# Fitting a minibinder to a bacterial DUF99 protein

An isoleucine sits just after two glycines at the end of a helix in the target, a bacterial DUF99 family protein. A 63-residue minibinder lays two helices against this spot and the neighbouring strands.

Target sequence: MNRRITHVAGFDDAPFPRDHRGPVLVVGTVFAGSRLEGVLSTRVRRDGINATERLARSLTGSRHFPQLQAILLQGIAFAGFNVVDLAALHRETGLPVLVVARRPPDLAAIRRALLEHVPGGLRKWRLIEAAGPMEPIAGVQVQRQGLDPEDARMLVEALQIHGKLPEPLRTAHLIAGGIATGESRHRP

Starting binder: MEEERKKEEMLSVARVMAEIIKENGLPDALEVALEKLNEYYGIDDYVEEIYKIFEEYGIKVKR

Folding the sequences together gives this model.
């Protein structure tokens, strides 16, 4: 059954200095249709393993949660290689999850980096594999959990207000960039 | 009409930025916030309104 999805949250992480170790701020925007209704924030560890748990807690602990119908993520990884477990996020929130990217990622390069240079990289690579293939939908690349392709297309198209990037993600990126410190602006 | 909607969107984003800055105790974020808002919207005519929003959240502005 096709239900109209109007209340969504979109997440993106704030820029951080190349040598930063530790917590990175993640911004979530809450939209009702085209209207920005609120904001969430949480912190995930640079290259850590806590993004899934922190995103889930920020959502389920929010006053907005009862109205939310879907989660959008700017890429599957936050704060470098803190990779989201989409199945776990979907299970913990009960909400469909869409990972959105403007272009297809170079999965071979990501795999090499994870397996050759990242402690715990095999587990993180397996999470990326488990998320499924990147599918071209509405001019962007999508990985989906809990939403079929037609419903994902309708959701993405409804949110493409200023360009190809869904508005919750575009706005999360804007806000995340606007709260960075001066040190963050020197990022490589 | 399009101008009014664009203004309302811009001020909503500014309010959300102020909320995050307040809740997270982020030093010196005002200048970066203004630069980012200007990049997306063009804020020349609305700087004072944005300052008032930041002041509502206890963020000091430089006039």
């Amino acid at each position: 059954m096709n239900r109209r999805i109007t209340h969504v949250a979109g997440f993106d992480d704030a820029p951080f200095p190349r040598d930063h170790r530790g917590p990175v701020l993640v911004v979530g925007t809450v939209f009702a249709g085209s209207r920005l209704e609120g904001v969430l924030s949480t912190r995930v560890r640079r290259d850590g393993i806590n993004a899934t748990e922190r995103l889930a807690r920020s959502l389920t602990g929010s006053r907005h949660f009862p109205q939310l119908q879907a989660i959008l993520l700017q890429g599957i990884a936050f704060a470098g290689f803190n990779v989201v477990d989409l199945a776990a996020l979907h299970r913990e929130t009960g909400l469909p999850v869409l990972v959105v990217a403007r272009r297809p990622p170079d999965l071979a390069a990501i795999r090499r980096a994870l397996l050759e240079h990242v402690p715990g990289g095999l587990r993180k690579w397996r999470l990326i594999e488990a998320a499924g293939p990147m599918e071209p939908i509405a001019g962007v690349q999508v990985q989906r959990q809990g939403l079929d392709p037609e419903d994902a297309r309708m959701l993405v198209e409804a949110l493409q207000i200023h360009g190809k990037l869904p508005e919750p993600l575009r706005t999360a990126h804007l806000i995340a960039g606007g709260i960075a410190t001066g040190e963050s602006r020197h990022r490589p | 009409m399009e101008e009014e909607r664009k203004k309302e969107e811009m001020l909503s984003v500014a309010r959300v930025m102020a909320e995050i800055i307040k809740e997270n105790g982020l030093p010196d974020a005002l200048e970066v916030a203004l630069e980012k808002l200007n990049e997306y919207y063009g804020i020349d005519d609305y700087v004072e309104e944005i300052y008032k929003i930041f002041e509502e959240y206890g963020i000091k502005v430089k006039r």

Every structure and binding effect described here is computed rather than measured. All changes are in the binder, and each candidate is built from, and compared with, the best design so far.

## Candidate 1

Problem. E8, in the binder's first helix, makes no steady contact with the target. What does E8R do?

Solution. The ranking is about the same, and E8 stays. Arginine finds no lasting partner either, which probably explains why the charge reversal matters little.

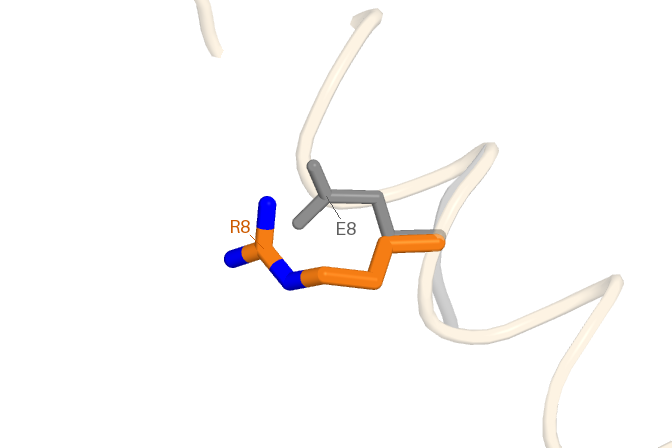
E8R, with no target residue near enough to draw; close-ups show old side chains in gray, new ones in orange and target residues in blue. Each close-up shows one of several predicted models, with close polar atoms joined by dashes; only those that persist from model to model count as bonds in the text.

## Candidate 2

Problem. A29, in the second helix, rests against the target's I179. How does A29V fare?

Solution. It ranks far lower, with no reliable binding arrangement. Branched valine probably needs more room than this close approach allows.

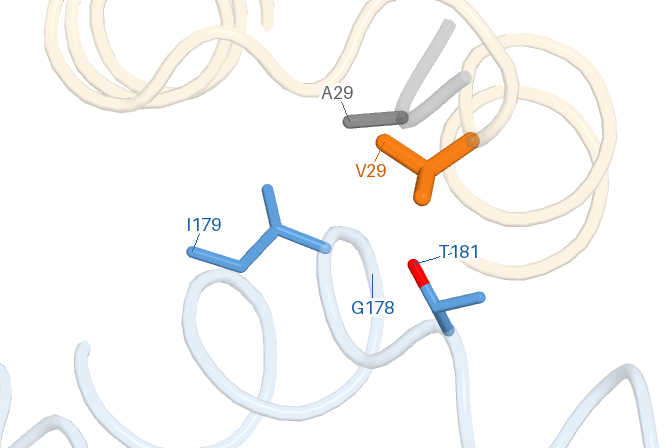
A29V beside target G178, I179 and T181.

## Candidate 3

Problem. Binder I21 touches target I179, and E23 grazes S41. N24 lies against L25 and hydrogen-bonds to S41 and R43, while K36 covers G177 and G178. What follows from I21M, E23S, N24W and K36Q together?

Solution. A much weaker binder is expected, and its position is uncertain. Tryptophan may crowd the site of N24's hydrogen bonds, but no single change can be blamed.

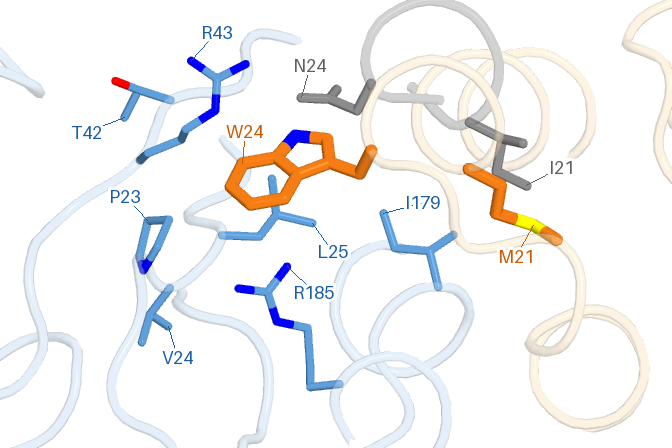
N24W and I21M near target L25, R43 and I179.

## Candidate 4

Problem. L26, in the loop between the binder's helices, contacts target I179. What is the effect of L26W?

Solution. Predicted binding is far weaker, with no dependable placement. The large indole ring probably cannot fit where leucine does.

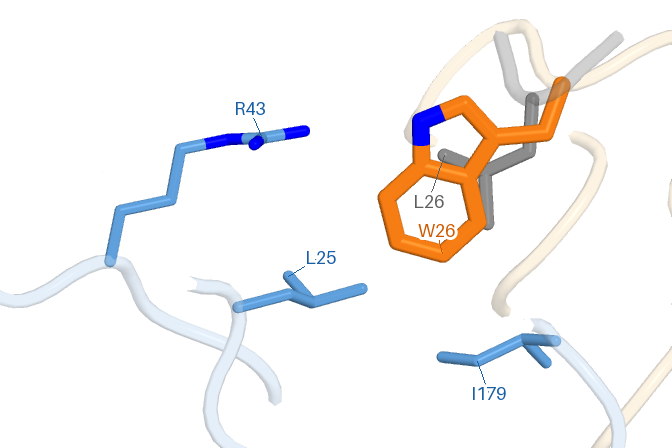
An overlay of L26W with target L25, R43 and I179.

## Candidate 5

Problem. K36, in the second helix, lies across target G177 and G178. What happens with K36L?

Solution. The candidate ranks much lower. The binder shifts as leucine meets L174 and I175; its V13 leaves L174, and its E9 trades a hydrogen bond to H162 for a salt bridge with R35. Lysine's slender chain may suit the flat glycine surface better than branched leucine.

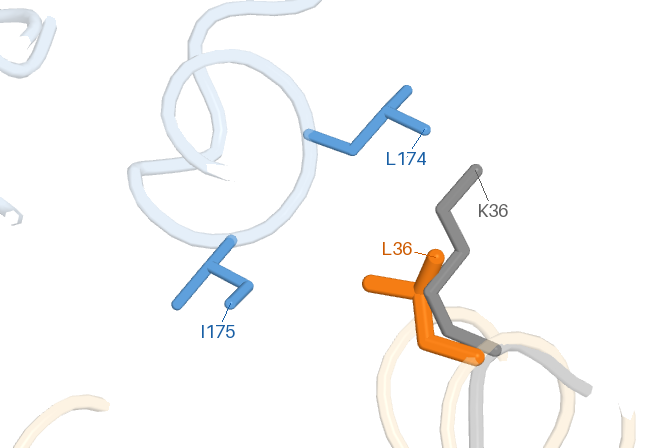
An overlay of K36L with target L174 and I175.

## Candidate 6

Problem. E19, in the first helix, leans on target V39. How does E19L compare?

Solution. It is predicted to bind more weakly. Leucine hardly reaches V39. Binder M17 gains contact with G178 and I179, but V16 leaves L36, and the hydrogen bonds from E9 to H162 and N24 to S41 disappear. Added hydrophobicity apparently fails to improve this edge.

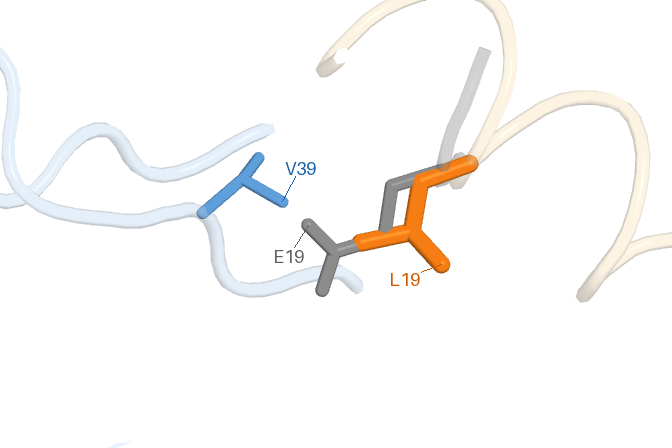
E19L beside target V39.

## Candidate 7

Problem. I20, in the first helix, nestles among target V27, V39 and I179. What does I20A do?

Solution. The ranking falls sharply, and no convincing complex emerges. Alanine probably leaves a cavity where isoleucine links the target's strands to its helix.

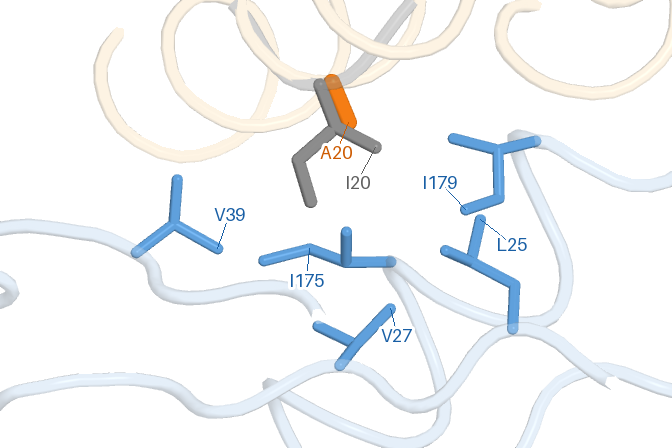
An overlay of I20A with target residues including V27, V39 and I179.

## Candidate 8

Problem. In the second helix, A33 forms a backbone hydrogen bond with target G178, and E35 has no steady partner. Y40 contacts R170 and L174, and Y41 brushes L174. How do A33V, E35Q, Y40E and Y41F fare together?

Solution. This is expected to be a far weaker binder. E40 forms a salt bridge with R170 and still touches L174, but the backbone hydrogen bond is lost, and binder L26 and A29 leave I179. Valine may push the helix away, though its effect is not isolated.

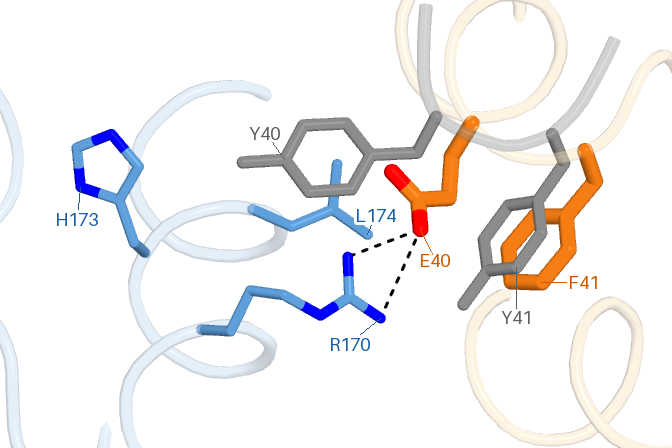
Y40E and Y41F near target R170, H173 and L174.

## Candidate 9

Problem. Binder M17 sits against target L174 and I175, and I21 against I179. E23 and Y41 only skim S41 and L174, respectively. What comes of M17E, I21L, E23Q and Y41H?

Solution. The set ranks far lower and yields no trustworthy placement. Burying glutamate against hydrophobic side chains is a plausible cause, but the other changes may contribute.

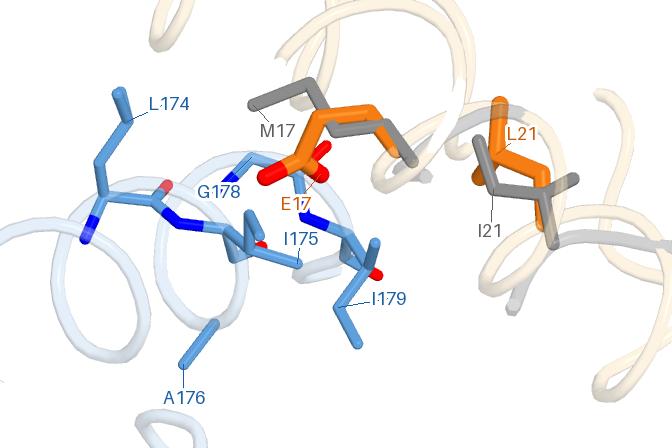
An overlay of M17E and I21L with target residues including L174, I175 and I179.

## Candidate 10

Problem. E23, late in the first helix, grazes target S41. What does E23T do alone?

Solution. Predicted binding is essentially unchanged, so E23 stays. Threonine makes no steady contact, while binder V13 picks up I175. The light touch on S41 seems dispensable.

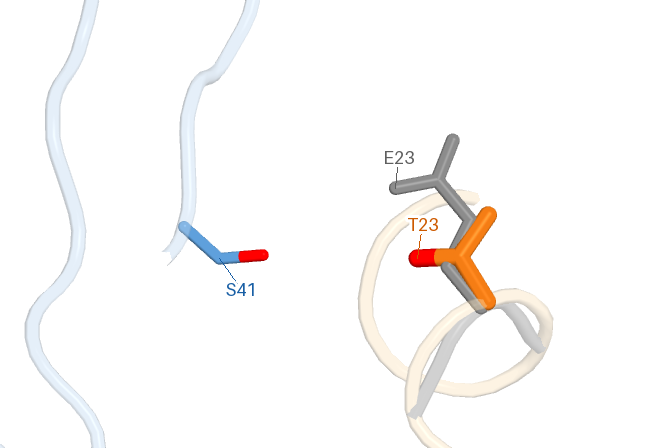
E23T beside target S41.

## Candidate 11

Problem. Binder E9 hydrogen-bonds to target H162 and lies near the like-charged E167. V16 contacts L36, V39 and I175, E19 touches V39, and L26 touches I179. What follows from E9D, V16K, E19R and L26F?

Solution. Weaker binding is predicted, in a different orientation. D9 lies against the like-charged E37, K16 meets V39 and L40, R19 has no steady partner, and F26 touches L25, I179 and A180. Lysine may suit valine's hydrophobic setting poorly, but the causes cannot be separated.

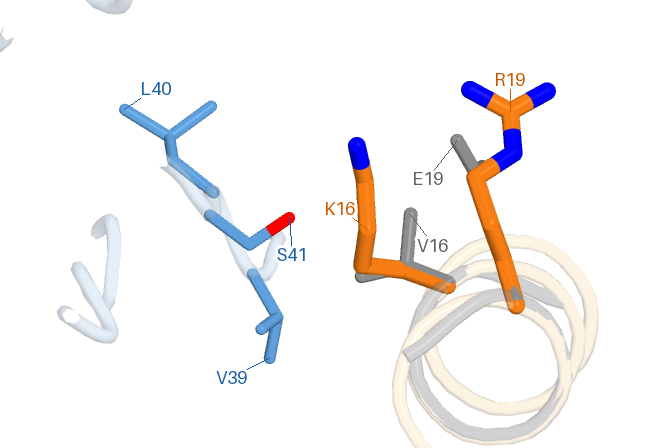
An overlay of V16K and E19R with target V39, L40 and S41.

## Candidate 12

Problem. V32, in the second helix, touches target G178. How does V32E compare?

Solution. It ranks higher and becomes the best design so far. Glutamate keeps the G178 contact, and binder I20 gains one with S41. These contacts hardly explain the gain, though a polar side chain may suit the exposed backbone where the target's helix ends.

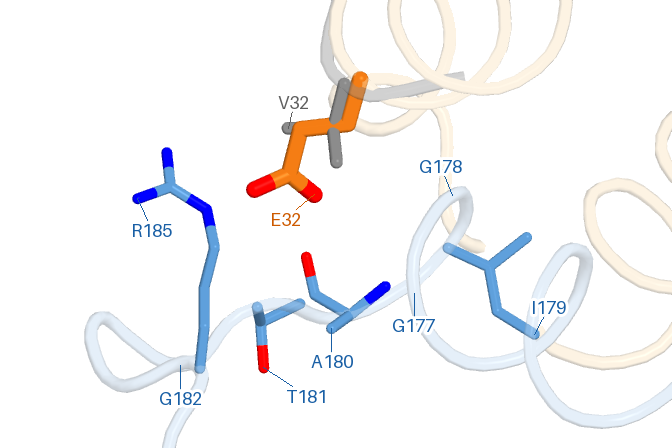
V32E near target G178, T181 and R185.

## Candidate 13

Problem. In the design carrying E32, V16 in the first helix contacts target L36, G38, V39 and I175. What does V16A do?

Solution. The result is expected to be a stronger binder and is carried forward. Alanine retains only the V39 contact. A smaller side chain may relieve crowding and let the helix settle, so fewer contacts need not mean a poorer fit.

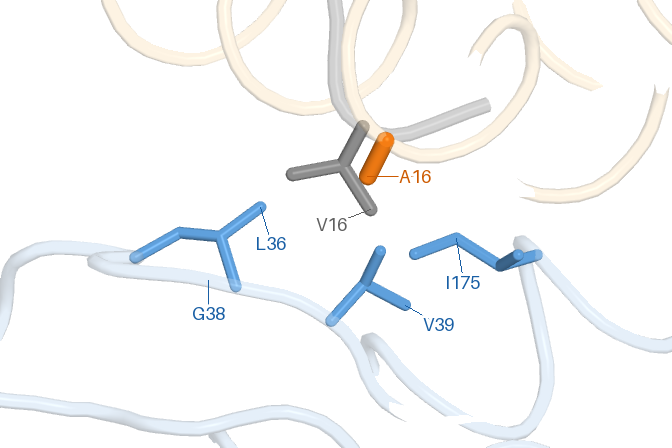
V16A among target L36, G38, V39 and I175.

## Candidate 14

Problem. Binder E9 now hydrogen-bonds to target H162 and pairs with R170, still close to E167. S12 touches L36, N24 hydrogen-bonds to S41 and R43, and E32 to the backbone of T181. How do E9M, S12A, N24H and E32N fare together?

Solution. The candidate is predicted to bind more tightly, and all four changes are kept. M9 lies against F31, R35 and L36, and A12 stays on L36. H24 preserves both hydrogen bonds and rests on L25 and S41. N32 hydrogen-bonds to the backbone of G177 and A180 and touches G178 and R185, while binder I21 leaves I179. Hydrophobic burial and backbone bonding may both help, but no change earns individual credit.

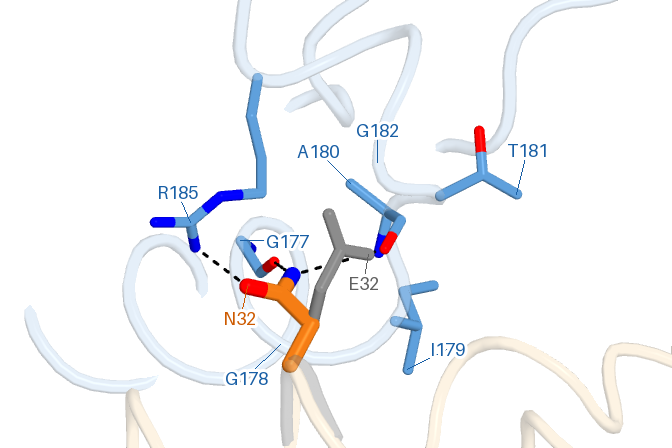
E32N near target G177, G178, A180 and R185.

## Candidate 15

Problem. Binder I20 now contacts target V27, V39, S41 and I179. What is the effect of I20V?

Solution. It ranks about level, and I20 stays. Valine loses V27 but keeps the rest, while binder I21 regains I179 and N32 adds a hydrogen bond to G178's backbone. Unlike alanine, valine apparently fills enough of the space.

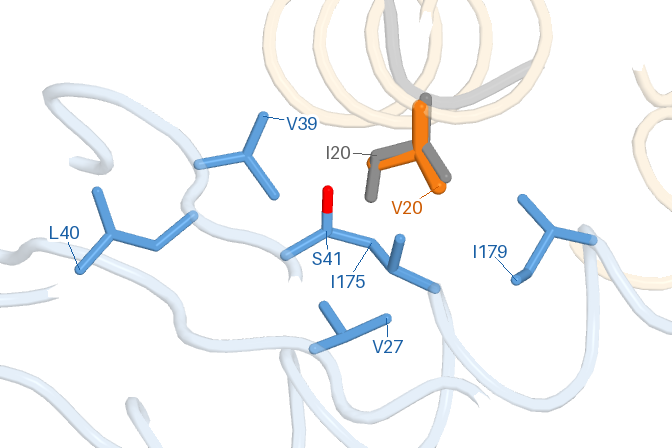
I20V among target residues including V27, V39, S41 and I179.

## What this target wants

The best design overall is candidate 14, which differs from the start by E9M, S12A, V16A, N24H and V32N. It ranks far above the starting design, and its interface is predicted with confidence.

Final binder: MEEERKKEMMLAVARAMAEIIKEHGLPDALENALEKLNEYYGIDDYVEEIYKIFEEYGIKVKR

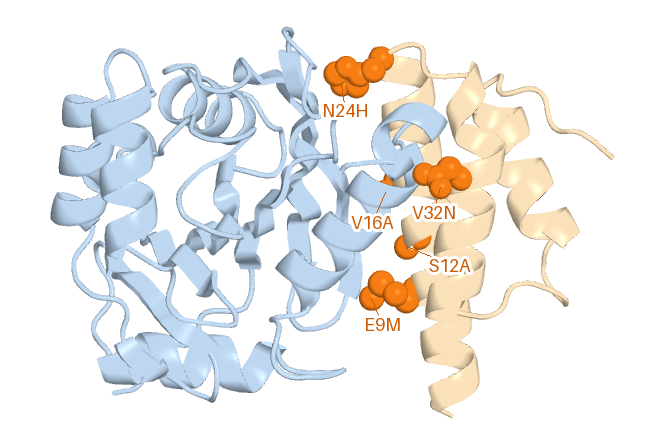
The final complex, with the target in pale blue, the binder in pale orange and side chains that differ from the start as orange spheres.

The predictions favor a snug hydrophobic fit around target I179: isoleucine or valine at binder position 20, leucine at 26 and alanine at 29. Binder V13 and M17 cover target L174 and I175, with Y40 and Y41 also on L174. Small alanine is preferred at 16, against V39.

Along the target's glycines, the favored design has a polar residue at 32, a backbone hydrogen bond from A33 and lysine at 36. On the strands, it keeps E19 against V39 and hydrogen-bonds from position 24 to S41 and R43. M9, A12, H24 and N32 are supported only as a group, while positions 8 and 23 tolerate the single changes tried.

The predictions argue against extra bulk at 26 or 29, shrinking 20 to alanine, and leucine at 19 or 36. Less certainly, since these changes come only in groups, they discourage charge at 16 or 17, tryptophan at 24 and valine at 33.